Nanobody substitutions against a MerR HTH family regulatory protein

The surface covered by this nanobody was a largely helical face of a MerR HTH family regulatory protein from Tepidiphilus. It consisted of a strip of nonpolar side chains, bordered by charged residues and by the target's C-terminal tail.

Target sequence: MKTAIVVHCEWLGGERWLTLEELAQAAGASPSFVRTLWEEGLIEAGQVEAGAPRFEGVALERVRRMRRLMRDFEASFTAAAMMMELIDEIERLRRLLERAGIPWRDEP

Starting nanobody sequence: EVQLVESGGGLVQPGGSLTLSCAASGSTSGIDIMAWYRQAPGKKRELVAGILGSGVTVYMDSVKGRFTISRDNAKNSVYLQMNSLRAEDTAVYYCTAMKLYRDTDGFDLYWGQGTLVTVSS

Backbone model:
């Protein structure tokens, strides 16, 4: 069974959209932190209804990574956001190389 | 284990230039990101510039147009060219390296010892 599309299309097995508060709770972050991420474009809502954003699971993963970068680097929000841009580019390049059949270097 | 050794710090007058160097040794294959951070007295560390092996870069806004990061992958080295230096650039500058894990969201982070840059007349 193809997982991403089936999960997204079916509520019993469909993906539930998270409110901003639910996303914050799931990520262990404050709602104000999550709101800042959304307002700065670091996470994207899958839907916005009457000004209220709704988020998918990829947003949860990004909130967690952002928190870890800030903690592990003792970094400002801005520094962590810049690192997110570089990490996103590396992950894009890895996907391109995998589709082309070019070996990617394994973990160190 | 990756070891990072910075050099090139020192005292410079406002408007002057300085080049920082950082050499990585040890288990250097798989370093995905190299970057320079700085920490001024009483302030949090801030990312100055970062660079990928592909050459993609980011810069903090206050150094754009004045600082240039570059990377020599064969030497496992990263450089920071600092021009038009200002008093607010005074800080300890740290080299960092990051290895991203392939199949998880994990990473390993390495820091150098720091090199002091003082911009003063």
């Amino acid at each position: 069974m193809k997982t991403a599309i089936v999960v997204h299309c079916e509520w019993l097995g469909g993906e539930r959209w998270l409110t901003l508060e639910e996303l914050a709770q799931a990520a262990g972050a404050s709602p104000s932190f999550v709101r800042t991420l959304w307002e700065e474009g670091l996470i994207e809502a899958g839907q916005v209804e009457a000004g209220a954003p709704r988020f998918e699971g990829v947003a949860l993963e990004r909130v967690r990574r952002m928190r870890r970068l800030m903690r592990d680097f003792e970094a400002s929000f801005t520094a962590a956001a810049m690192m997110m841009e570089l990490i996103d580019e590396i992950e894009r390049l890895r996907r391109l190389l995998e589709r082309a059949g070019i070996p990617w270097r394994d973990e160190p | 284990e990756v070891q990072l050794v910075e050099s090139g710090g020192g005292l410079v007058q406002p408007g002057g230039s300085l080049t920082l160097s950082c050499a990585a040794s040890g288990s250097t294959s798989g370093i995905d990101i190299m970057a320079w951070y700085r920490q001024a007295p009483g302030k949090k560390r801030e990312l100055v510039a970062g660079i990928l092996g592909s050459g993609v870069t980011v810069y903090m806004d206050s150094v754009k147009g004045r600082f240039t990061i570059s990377r020599d992958n064969a030497k496992n080295s990263v450089y920071l060219q600092m021009n038009s230096l200002r008093a607010e650039d005074t800080a300890v500058y740290y080299c960092t390296a990051m290895k991203l894990y392939r199949d998880t969201d994990g990473f390993d982070l390495y820091w150098g010892q720091g090199t002091l840059v003082t911009v003063s007349s």

Residues are numbered sequentially along each chain, without an antibody numbering scheme. At the start, binder I33, L52, V58, M98 and L100 lay along target M82, M83, L86, I87 and I90, while binder Y37, L109 and W111 gathered around target F73. Binder D32 formed a salt bridge with target R94, and binder F107 rested against target R68 and L69.

All complexes were modelled, and every binding outcome was predicted from them rather than measured. Each candidate was made from, and compared with, the best design up to that point, called the working design.

Candidate 1. With L52→T and D105→P, binding was predicted to improve. In CDR2, the smaller threonine kept the leucine's contacts with target L86 and I90 but gave up E89. In CDR3, the aspartate had only grazed target E61, R65 and R68, whereas proline lay against E61 and made a backbone hydrogen bond to R65. Binder T96 also reached target F73. Proline may have steadied the loop, though neither substitution was tested alone. Both were carried forward.

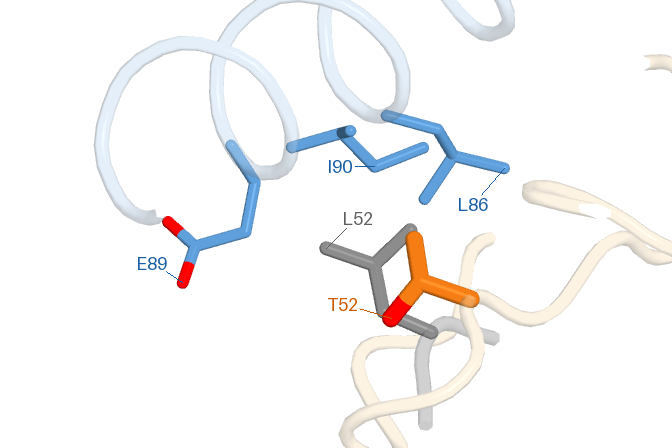
Binder L52→T near target L86, E89 and I90, with the old side chain in gray, the new one in orange and target residues in blue. Dashes in these pictures mark polar contacts in a single prediction; a bond that most other predictions lack is treated as absent in the text.

Candidate 2. The binder with P105→Y roughly matched the working design in predicted binding. Tyrosine leaned on target E61 and R65 but lacked the backbone hydrogen bond to R65. The added side-chain contact may have offset that loss. Proline stayed.

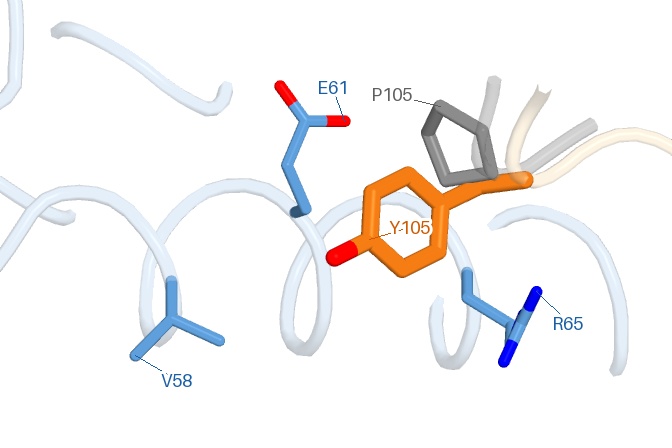
Binder P105→Y with target V58, E61 and R65.

Candidate 3. It seemed that S29→Y left predicted affinity about where it was. This CDR1 serine had only brushed D106, E107 and P108 in the target's tail, and tyrosine settled against all three. Meanwhile, target F73 gained binder F107 as a partner but lost Y37, T96 and M98, so gains and losses may have cancelled. The substitution was not kept.

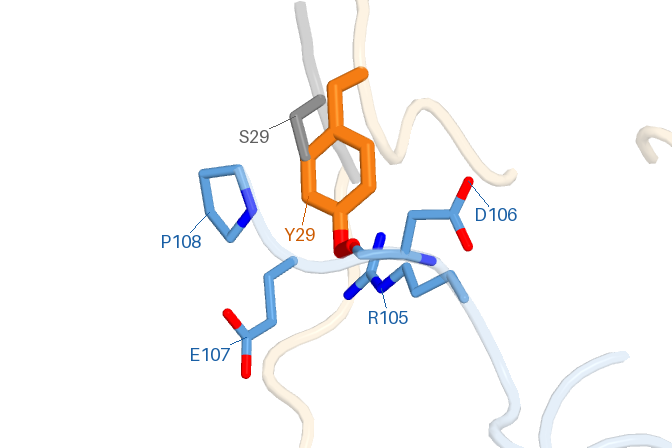
Binder S29→Y beside target R105, D106, E107 and P108.

Candidate 4. G30→F with T52→D was a predicted regression from the working design. The new CDR1 phenylalanine hardly reached target R105 and D106, and aspartate at 52 kept target I90 but lost L86. Binder M98 also left target M83, and binder P105 lost its hydrogen bond. A carboxylate probably suited the nonpolar strip poorly, although the phenylalanine could have shared the blame. Both were dropped.

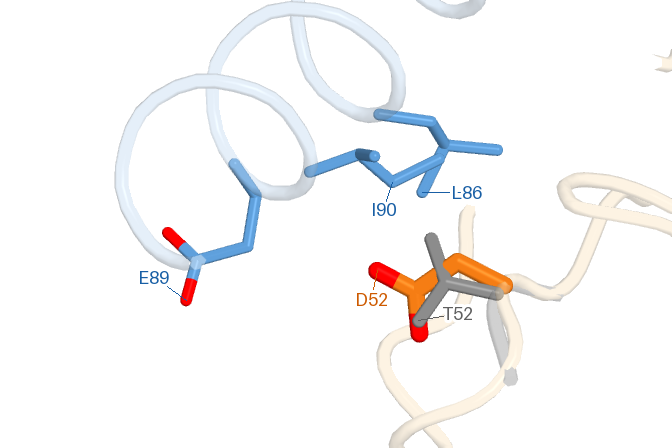
Binder T52→D with target L86, E89 and I90.

Candidate 5. With I51→F and L100→Y, binding was expected to be severely compromised. Binder I51 in CDR2 had made only marginal contact with target L86, while L100 in CDR3 had sat against target I87 and I90. The variant could not be placed reliably on the target, leaving no new contacts to interpret. Either ring might have crowded its surroundings, and neither was retained.

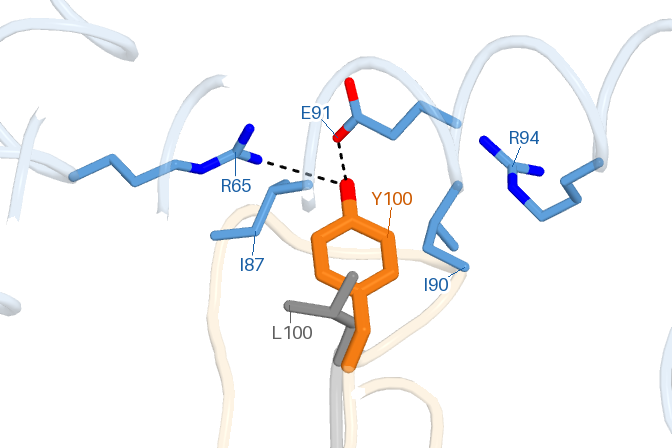
Binder L100→Y with target R65, I87, I90, E91 and R94.

Candidate 6. The binder with S29→D and F107→W was predicted to outbind the working design. In CDR3, phenylalanine had touched target R68 and L69, with a backbone hydrogen bond to R68. Tryptophan spread across R65, R68, L69 and D72 and hydrogen-bonded to D72 instead. Aspartate at 29 merely skimmed target P108. Binder T96 lost target F73, and binder P105 lost its hydrogen bond. The indole, with its broad face and NH donor, was the likelier source of the gain, but it was not isolated. Both substitutions entered the working design.

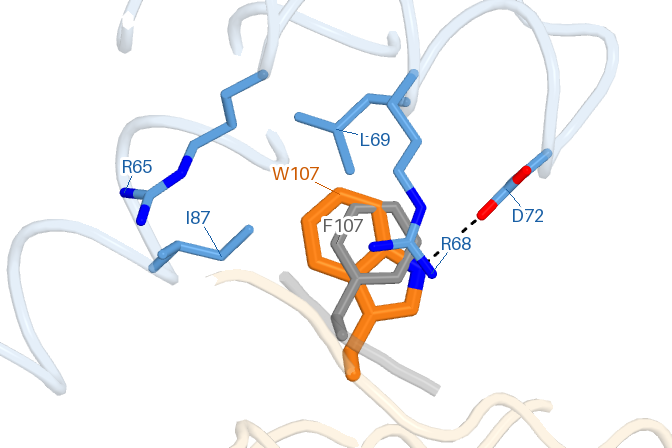
Binder F107→W among target R65, R68, L69, D72 and I87.

Candidate 7. V56→T appeared to leave computed affinity essentially unchanged. Both side chains at this CDR2 position rested on target E89. They are similar in shape, and a hydroxyl was presumably easy to accommodate beside a charged residue. Valine remained.

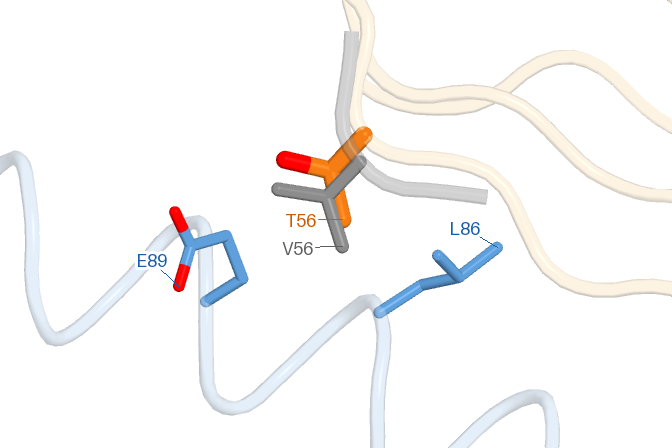
Binder V56→T next to target L86 and E89.

Candidate 8. I33→W with L100→D amounted to a large predicted regression. Binder I33 in CDR1 had touched target M83, L86, I87 and I90, and binder L100 had covered I87 and I90 while its backbone bonded to target R94. No dependable bound arrangement emerged for the variant. Added bulk and added charge on the same nonpolar strip were both plausible causes, and the pair was discarded.

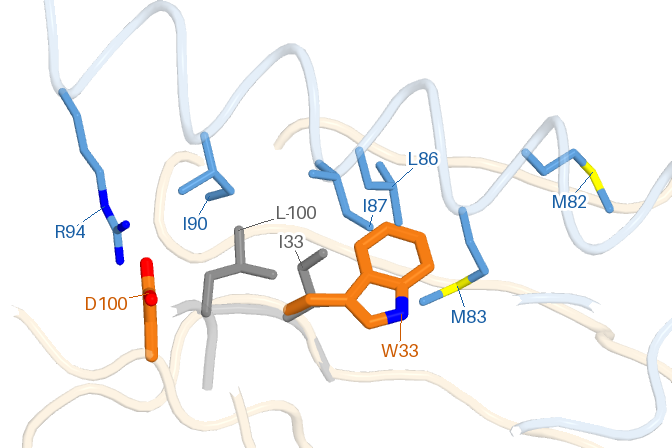
Binder I33→W and L100→D, laid onto the earlier design's pose, with target M82, M83, L86, I87, I90 and R94.

Candidate 9. With V58→M and L109→K, binding was predicted to weaken. Methionine in CDR2 met the same target residues as valine: M82, E85 and L86. Lysine in CDR3 kept target F73 and added D72, without forming a salt bridge, while binder I33 lost target M83. A charged side chain may have been a poorer neighbour for F73, but the contacts did not clearly explain the decline. Neither substitution was kept.

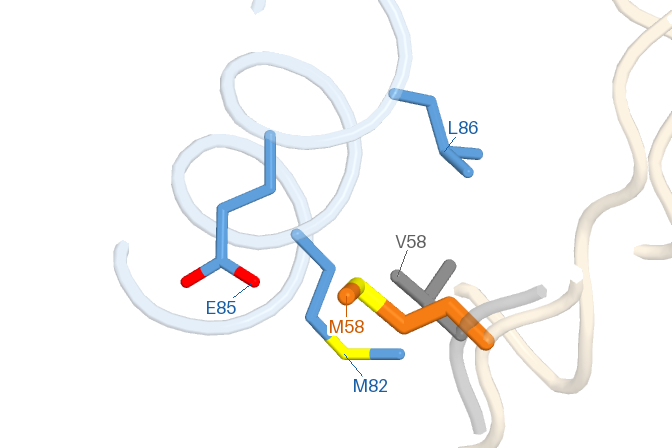
Binder V58→M with target M82, E85 and L86.

Candidate 10. The binder with L100→W underperformed the working design in predicted binding. Tryptophan held on to target I87 and reached R65, but gave up I90 and the backbone hydrogen bond to R94. Binder Y101 lost its own backbone bond to R94, and binder I33 lost target I87. The large ring probably displaced this stretch of CDR3, and leucine stayed.

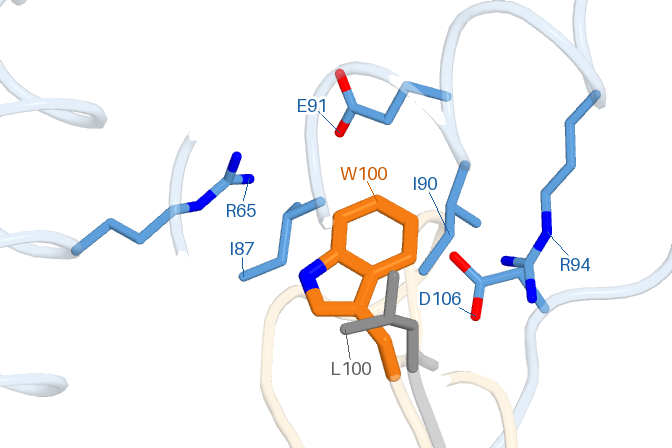
Binder L100→W with target R65, I87, I90, E91, R94 and D106.

Candidate 11. It seemed that I33→F left modelled affinity far lower. Phenylalanine retained target M83 and L86 but not I87 or I90. The losses spread, as binder L47 and M98 came away from target M83 and binder T52 from target L86. This suggested that a rigid ring fitted badly enough to hold its neighbours off the helix. Isoleucine was retained.

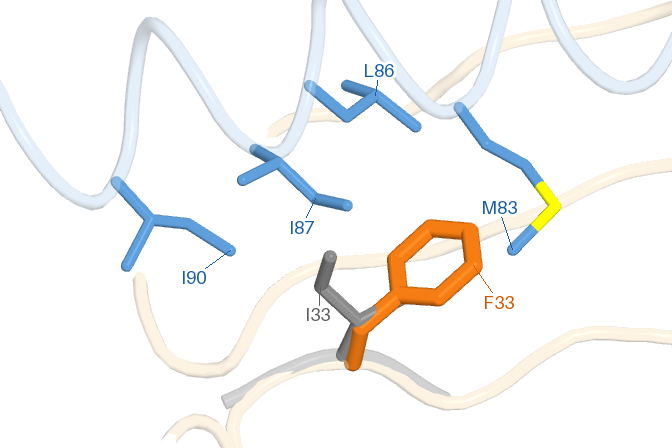
Binder I33→F with target M83, L86, I87 and I90.

Candidate 12. L100→D on its own was a severe predicted setback. Leucine had covered target I87 and I90, whereas the aspartate variant could not be positioned with any confidence. A short, charged side chain would be costly to bury against two isoleucines. This substitution alone could therefore have accounted for the result of candidate 8, and it was again set aside.

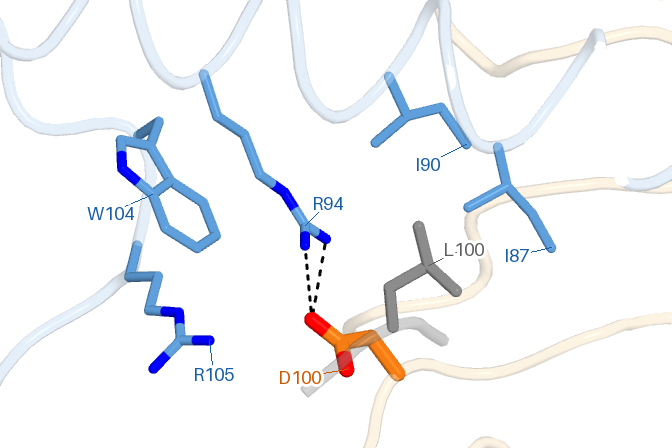
Binder L100→D with target I87, I90, R94, W104 and R105.

Candidate 13. With D32→L, binding was expected to suffer greatly. Leucine at this CDR1 position still touched target I90, but it could not replace the aspartate's salt bridge to target R94. No other contact was lost, which pointed to the charge pair as an important part of the interface. Aspartate stayed.

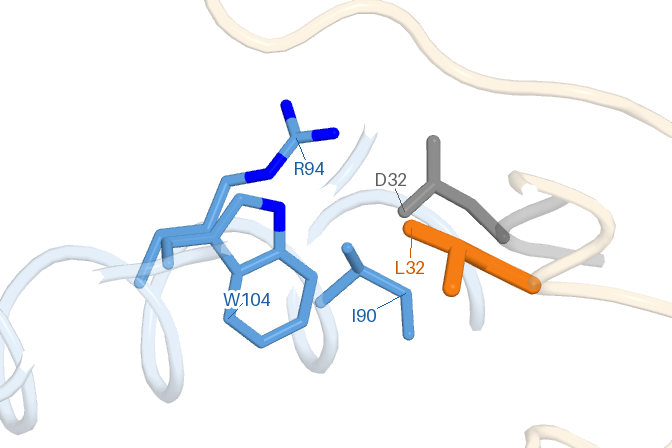
Binder D32→L near target I90, R94 and W104.

Candidate 14. The binder with G53→F was computed to outbind the working design. Glycine in CDR2 had made no lasting contact, while phenylalanine lay against target I90, W104 and R105. Binder W107 also gained target I87, although binder I33 and M98 lost target M83. The ring appeared to fill unused space between the target's helix and tail, and it joined the working design.

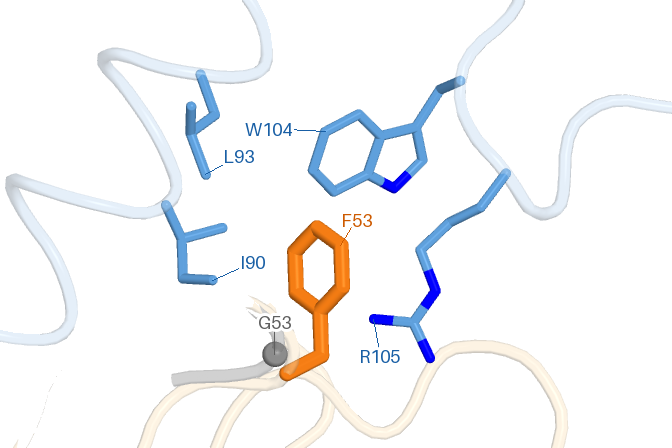
Binder G53→F with target I90, L93, W104 and R105.

Candidate 15. T52→V with F53→D appeared to leave predicted affinity lower. Valine touched target L86 and I90 just as threonine had, but aspartate lost target W104 and R105 and scarcely reached I90. Binder I33 and M98 regained target M83 without making up the difference. Losing the ring was the likelier cause, in keeping with candidate 14, though valine was not tested separately. Neither was adopted.

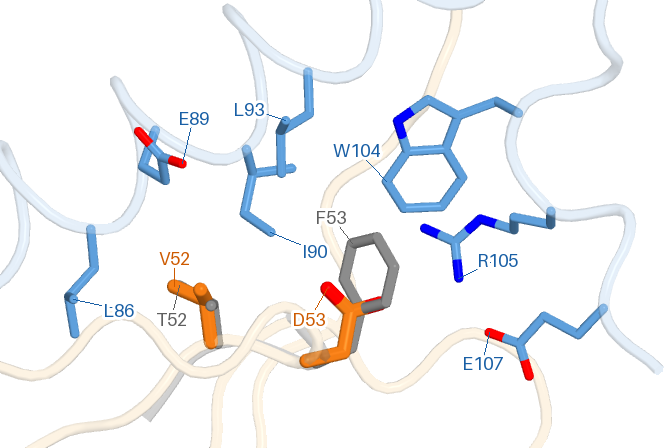
Binder F53→D and T52→V with target L86, E89, I90, L93, W104, R105 and E107.

Candidate 16. D32→E with W107→D registered as a large regression in predicted binding. Glutamate preserved the contact with target I90 and the salt bridge to R94, and added another to R105. Aspartate at 107 paired with target R65 but surrendered R68, L69, I87 and the hydrogen bond to D72. Binder M98, Y101 and L109 lost their links to target F73, R94 and D72 respectively, although target M83 regained binder I33 and M98. New salt bridges apparently could not replace the indole's broad contact, though the longer acid at 32 may also have cost something. Both were rejected.

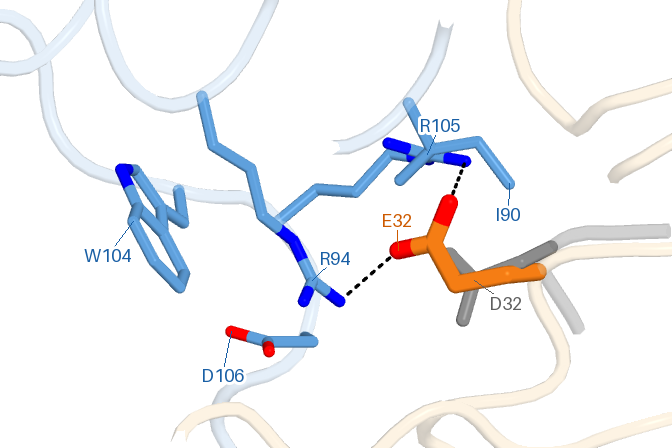
Binder D32→E with target I90, R94, W104, R105 and D106.

Candidate 17. With I33→T, binding was predicted to be much weaker. Isoleucine had nestled against target L86, I87 and I90, and the threonine variant gave no trustworthy complex to inspect. Threonine is also branched, but it is smaller and polar, so it probably filled this nonpolar site poorly. The working design stood.

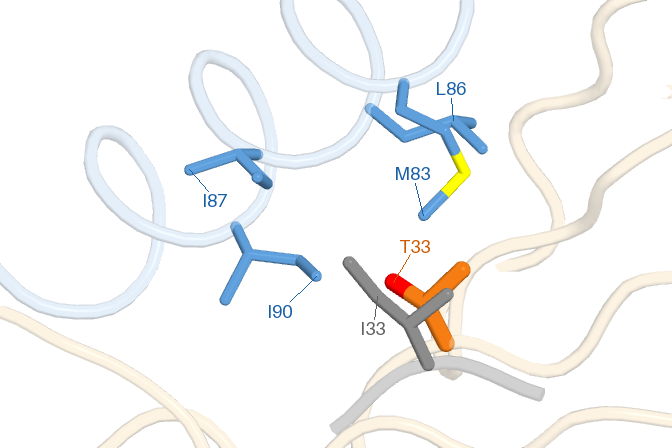
Binder I33→T with target M83, L86, I87 and I90.

The best design overall was candidate 14, which carried S29→D, L52→T, G53→F, D105→P and F107→W. Its predicted binding was far better than that of the starting nanobody, and its interface was modelled with moderate confidence.

Final nanobody sequence: EVQLVESGGGLVQPGGSLTLSCAASGSTDGIDIMAWYRQAPGKKRELVAGITFSGVTVYMDSVKGRFTISRDNAKNSVYLQMNSLRAEDTAVYYCTAMKLYRDTPGWDLYWGQGTLVTVSS

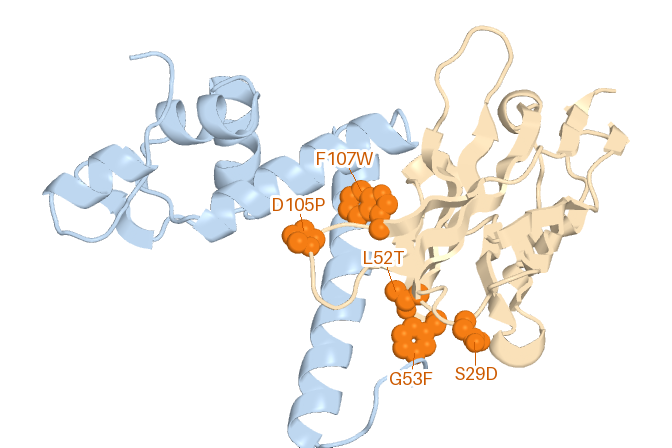
The final complex, with the target in pale blue, the binder in pale orange and side chains that differ from the start as orange spheres.

The predictions favored a binder that covered target L86, I87 and I90 with medium-sized aliphatic side chains, namely isoleucine at binder position 33 and leucine at 100. Beside them, they favored aspartate at 32 to pair with target R94, which also received backbone hydrogen bonds from binder 100 and 101. Aromatic rings suited the flanks: phenylalanine at 53 between target I90 and the tail and, less certainly, tryptophan at 107 across target R65, R68, L69 and D72. Target F73 remained surrounded by mostly nonpolar binder residues, including Y37, M98, L109 and W111. Threonine at 52 and proline at 105 were favored as a pair, while binder positions 29, 56 and 105 tolerated the alternatives tried.

The changes to avoid, according to the predictions, were aromatic bulk or polarity at binder 33 and 100, removal of the charge at 32, and probably aspartate at 52, 53 or 107. Larger side chains and extra salt bridges did not ensure better predicted binding, which rose only when the fit at 33 and 100 and the charge pair at 32 were largely preserved.